Student: The target is a DUF4783 domain-containing protein from Aquiflexum gelatinilyticum, and the binder is a nanobody. Both are numbered sequentially, with no antibody scheme.

Target: MKNLPFLFVFLFAIIWFSEANEVRNNTLTINDVFTYFRSGSSKEIARYFDQTVLLNINGKNGDYSKSQAEYILRDFFLKYPPLDFNVLHQAGSPGPTIFYVGSYQSKGEQFRVLIKGNSKSEVLRIFSIDIIKTKI

Starting design: EVQLQASGGGLVQPGGSLRLSCAASGITSELLLVSWYRQAPGKQREVVATISISGDTSYQDSVEGRFTISRDMAKNTVYLQMNSLKPEDTAVYFCNALELDGGGETYWGQGTQVTVSS

How does the nanobody sit?

Tutor: The structures here are predictions, and every binding outcome is computed from them rather than measured. The nanobody lies across the target's strands. Its CDR1 residues L32 and L33 cover a hydrophobic patch formed by target F99, V101 and L114. In CDR2, I53 rests against target I132, and D56 forms a salt bridge with target K116. CDR3 places L98 on target V101 and makes backbone hydrogen bonds to target R112.

Student: What does the binder mutation L32M do?

Tutor: It gives a predicted gain and becomes the running best. Methionine keeps leucine's contacts with target V101, R112 and L114 and also reaches I132. The longer, flexible chain probably covers the patch more fully, although binder S58 loses a hydrogen bond to the backbone of target P94.

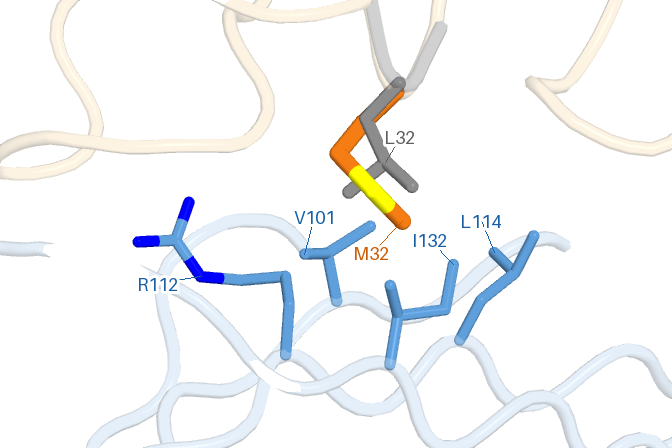
L32M beside target V101, R112, L114 and I132, with the old side chain gray, the new one orange and target residues blue. These views use one predicted model apiece and draw its polar contacts as dashes; the text counts only contacts that most of the models share.

Student: And L98E, in CDR3?

Tutor: Computed binding goes down. Glutamate leaves target V101, instead hydrogen bonding to target H89 and forming a salt bridge with R112. These polar contacts apparently do not repay the lost hydrophobic fit and the cost of taking a charge out of water.

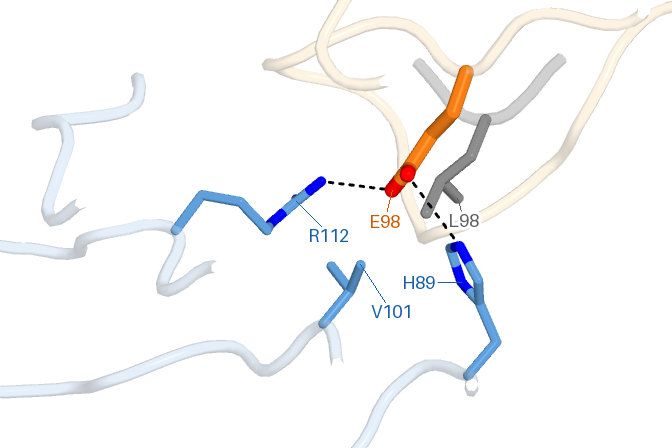
L98E with target H89, V101 and R112.

Student: What about lengthening the binder's acid with D101E?

Tutor: Computed binding is essentially unchanged, so D101 stays. Both acids lie against target K135 and hydrogen bond to its backbone. Glutamate also touches target T134, with no evident benefit.

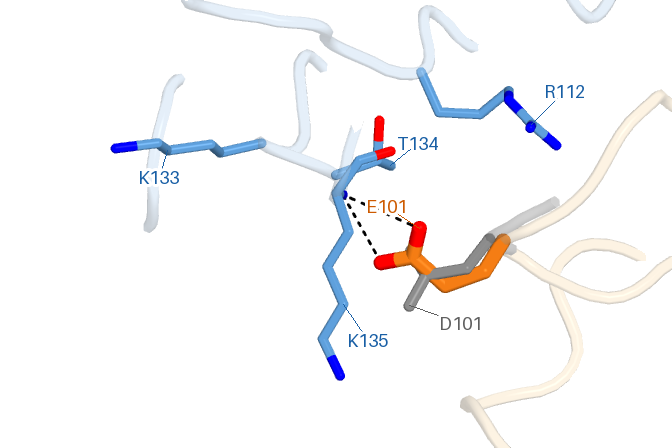
D101E with target R112, K133, T134 and K135.

Student: How does I53E, in CDR2, fare?

Tutor: It brings a large predicted loss. Isoleucine's packing against target I132 disappears, and the new carboxylate sits near target D130, where the like charges probably repel. Binder V47, in the framework, also comes away from target G92 and P94.

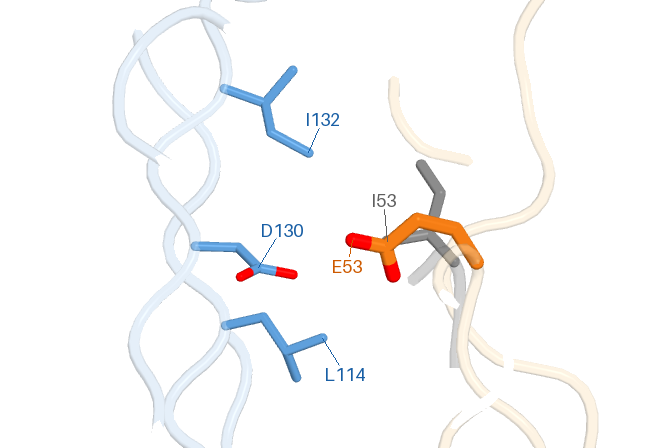
I53E with target L114, D130 and I132.

Student: And I53L at the same position?

Tutor: This mutant underperforms the running best in silico. Leucine has isoleucine's size but branches differently, and it only grazes target I132, which suggests that shape matters as well as hydrophobicity. Elsewhere, the binder gains contacts with target P96 and H89, but loses those from its V47 to target P94 and its S54 to target K116.

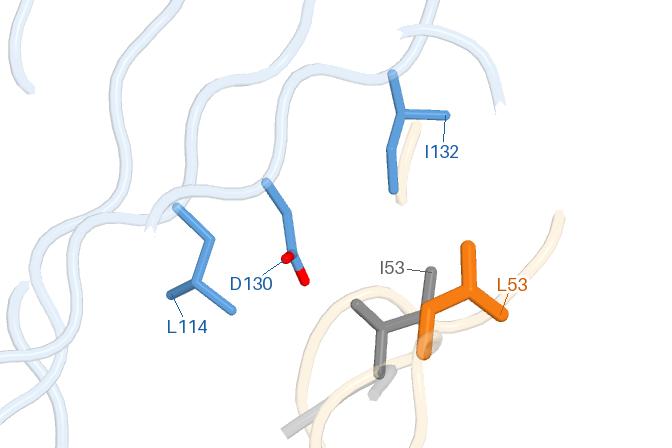
I53L beside target L114, D130 and I132.

Student: What happens with M32F in CDR1?

Tutor: It is expected to be a weaker binder, so methionine stays. The ring keeps target V101, R112 and L114 and adds V113, but misses I132. Binder L33 loses target V101, and binder S54 and D56 each lose a contact with target K116. A rigid ring may fit this spot less readily than a flexible chain.

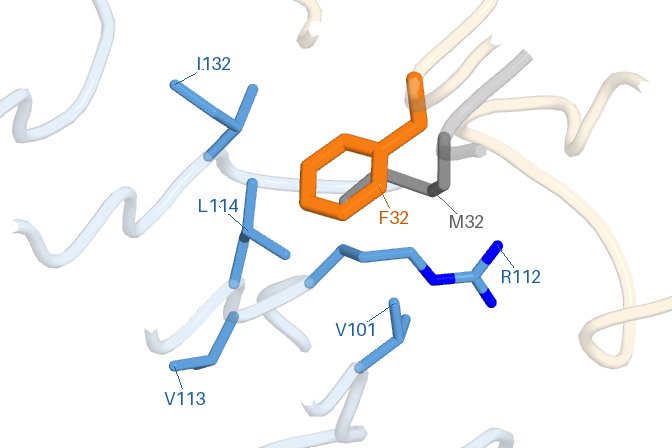
M32F with target V101, R112, V113, L114 and I132.

Student: Back in CDR2, what does I53V do?

Tutor: The result is a predicted loss. Valine keeps isoleucine's branching but is one carbon smaller and hardly reaches target I132. A new contact between binder T106 and target H89 does not appear to compensate.

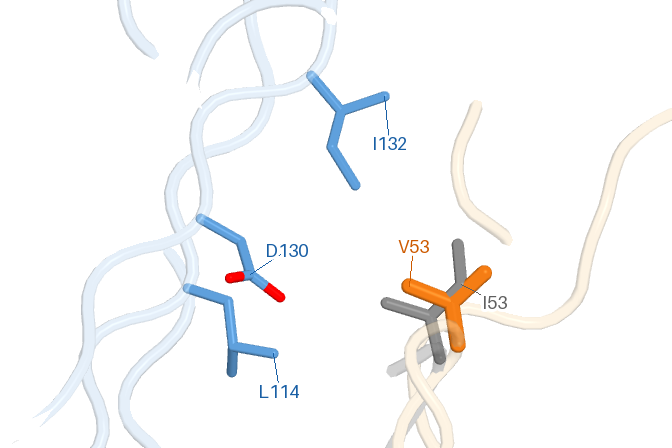
I53V near target L114, D130 and I132.

Student: How about the neighbouring mutation S52T?

Tutor: Computed binding goes up, and the running best now carries L32M and S52T. Serine only brushes target F99, L114 and K116, whereas threonine settles against F99 and L114. Its extra methyl group plausibly fills a small gap over the patch. The predicted gain comes even though binder L33 loses target F99 and binder E99 loses its backbone hydrogen bond to target R112.

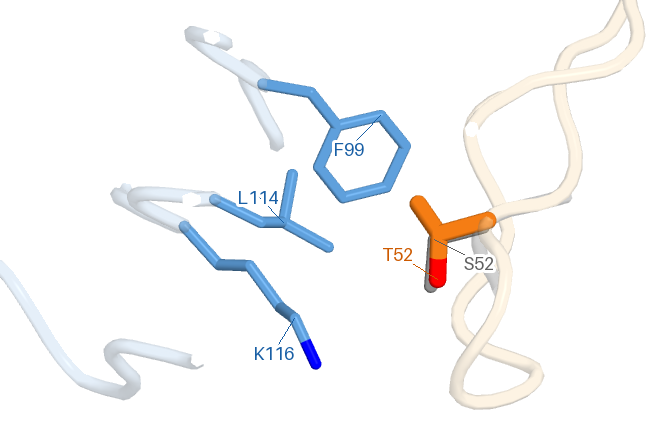
S52T with target F99, L114 and K116.

Student: What comes of G102D in CDR3?

Tutor: It underperforms in silico. Glycine's backbone hydrogen bonds to target R112, while aspartate loses that bond and scarcely meets the arginine. Glycine may permit a loop shape that aspartate disfavors, and a nearby opposite charge does not guarantee a salt bridge.

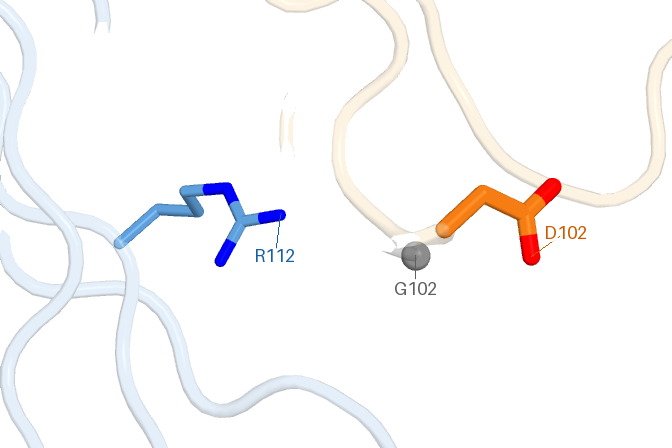
G102D with target R112.

Student: And T50A in CDR2?

Tutor: It performs about the same in silico, and T50 is kept. Alanine retains threonine's contact with target F99 and adds P94. Elsewhere, CDR3 picks up target L88 and Q110, while binder L33 loses target V101. The threonine hydroxyl seems dispensable here.

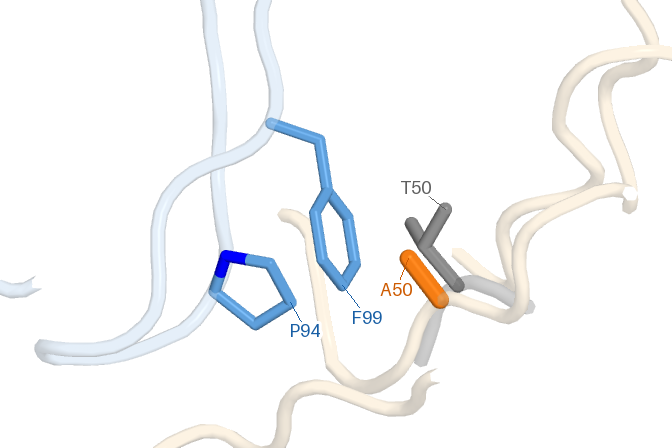
T50A with target P94 and F99.

Student: What does threonine do in CDR3, as L98T?

Tutor: Computed binding goes down sharply. Threonine touches target H89 in place of V101. Binder M32 and L33 lose target V101 too, and L33 also parts from target H89. Leucine may therefore support a hydrophobic cluster shared with CDR1, which a shorter, more polar residue cannot maintain.

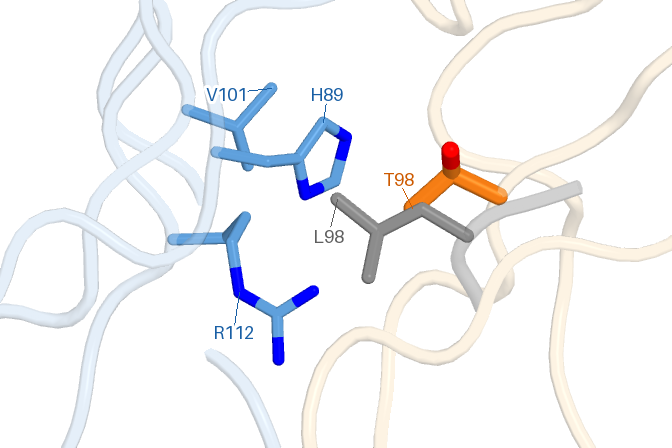
L98T with target H89, V101 and R112.

Student: How does the binder respond to T57D?

Tutor: With a predicted loss. Threonine only skims target T97 and F99, and aspartate skims just F99. Such marginal contacts do not explain the result.

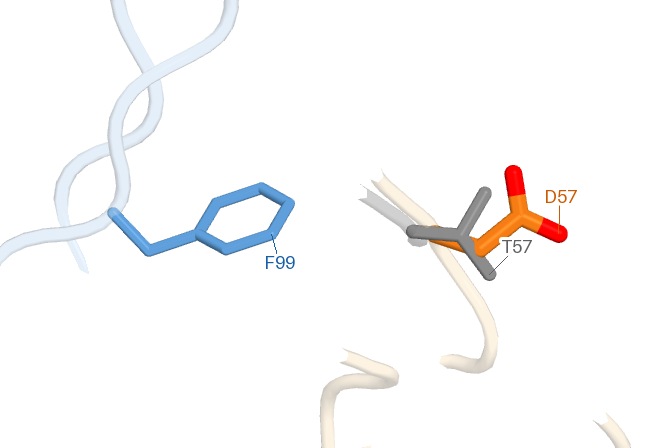
T57D with target F99.

Student: What about L98P in CDR3?

Tutor: That mutant is expected to bind more weakly. Proline keeps target V101 and adds Q90, but the nanobody shifts on the target. Among other changes, binder E99 gains a salt bridge to target R112, while binder S54 loses its hydrogen bond to target D130 and binder D56 leaves target F99. Proline's constrained backbone may be reshaping the loop and moving its neighbours.

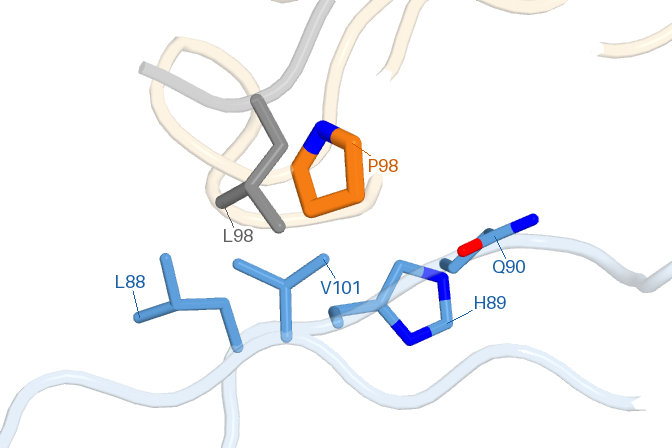
L98P with target L88, H89, Q90 and V101, the old binder laid onto the new pose.

Student: And D56Q in CDR2?

Tutor: It underperforms by a wide margin in silico. Aspartate lies against target F99 and K116 and pairs with the lysine's charge. Neutral glutamine turns instead to target L54 and hydrogen bonds to target S128 and D130, while CDR1 loses contacts with target V101 and H89. The salt bridge likely anchors the binder in a way the new hydrogen bonds cannot.

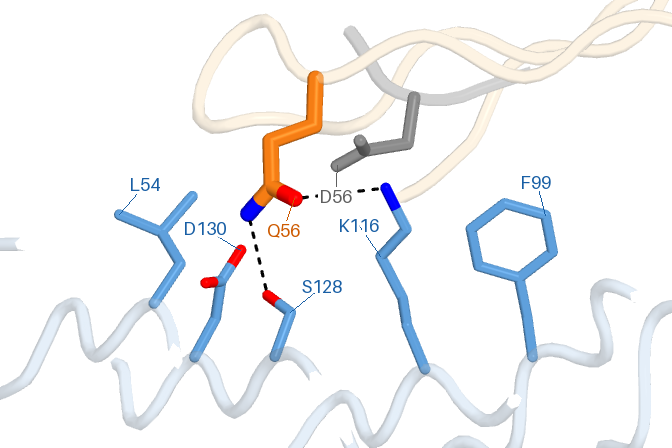
D56Q with target L54, F99, K116, S128 and D130.

Student: What does an aromatic ring do in CDR2, as I53Y?

Tutor: This mutant outperforms the running best in silico, so I53Y joins L32M and S52T. Tyrosine keeps the contact with target I132, extends over L114 and D130, and hydrogen bonds to D130. It seems to suit this mixed surface, offering a ring to the hydrophobic residues and a donor to the acid. Binder S54 gives up hydrogen bonds to target K116 and D130, while CDR3 gains packing on target L88 and backbone hydrogen bonds to target Q110 and R112.

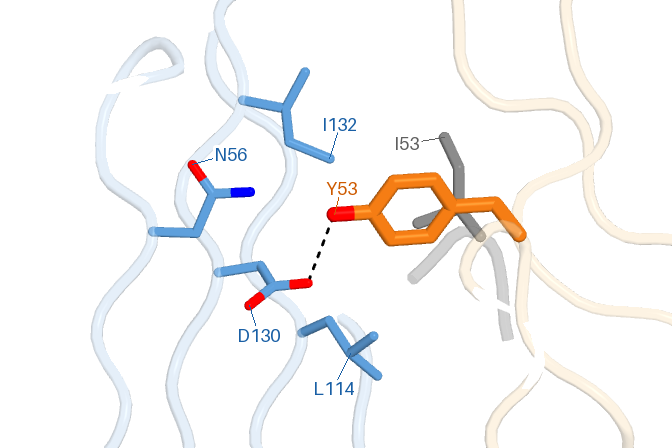
I53Y with target N56, L114, D130 and I132.

Student: How does T50R fare in that loop?

Tutor: The predicted loss is large. Arginine keeps target F99, adds A91 and hydrogen bonds to the backbone of G92, but the binder moves, and its L33 loses target H89 and V101. Since alanine is tolerated here, the likely trouble is fitting in a long, charged side chain.

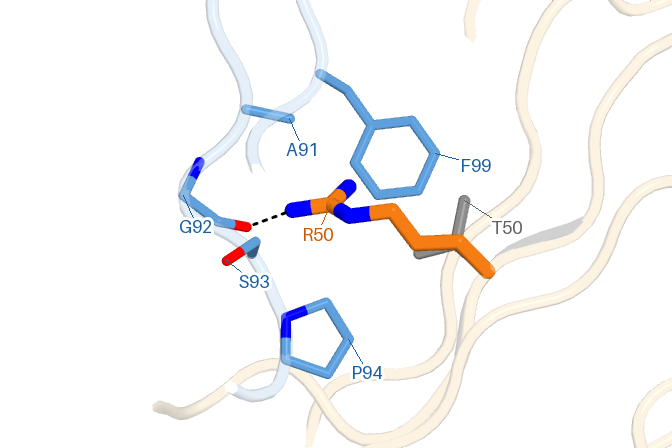
T50R with target A91, G92, S93, P94 and F99, the old binder laid onto the new pose.

Student: And L98F in CDR3?

Tutor: It is expected to be a much weaker binder. Phenylalanine retains leucine's contacts with target L88 and V101 and adds H89. However, binder L33 loses target H89, binder M32 loses target I132, and binder D101 loses its backbone hydrogen bond to target R112. The ring may crowd its neighbours, so hydrophobicity alone seems insufficient here.

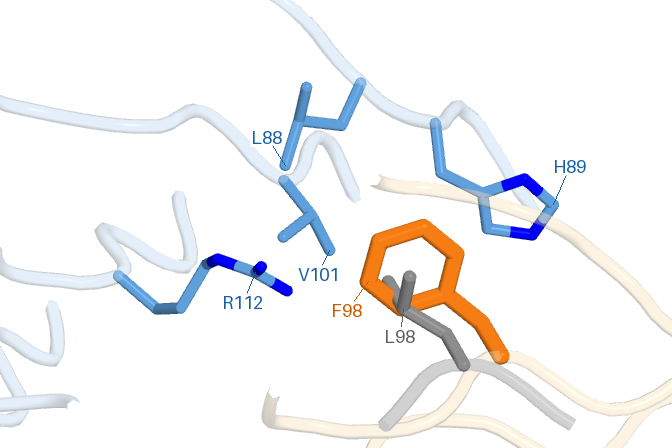
L98F with target L88, H89, V101 and R112.

Student: Which design comes out best overall?

Tutor: The one carrying L32M, S52T and I53Y. It shows a large predicted gain over the start, and its interface is modelled with confidence.

Final design: EVQLQASGGGLVQPGGSLRLSCAASGITSELMLVSWYRQAPGKQREVVATITYSGDTSYQDSVEGRFTISRDMAKNTVYLQMNSLKPEDTAVYFCNALELDGGGETYWGQGTQVTVSS

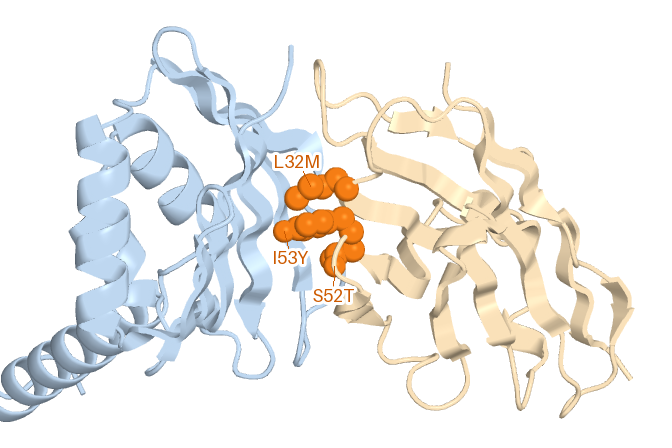
The whole final complex, with the target pale blue, the binder pale orange and the side chains that differ from the start as orange spheres.

Student: So what does this target want from a binder?

Tutor: The predictions favor close-fitting cover of target F99, V101, L114 and I132, with polar partners for the charges alongside. On the binder, that means flexible methionine at 32, threonine at 52, and tyrosine at 53 to reach both target I132 and D130. They also favor keeping leucine at 98 against target V101, aspartate at 56 opposite target K116, and glycine at 102 for its backbone bond to target R112. Binder position 50 accepts small threonine or alanine, and 101 accepts either acid.

In the binder, they disfavor glutamate, leucine or valine at 53, phenylalanine at 32, arginine at 50, glutamine at 56, and aspartate at 57 or 102. At 98, the charged, polar, constrained and aromatic replacements all fall short of leucine. Extra contacts at one position often bring no predicted gain when the surrounding interface gives way to make them.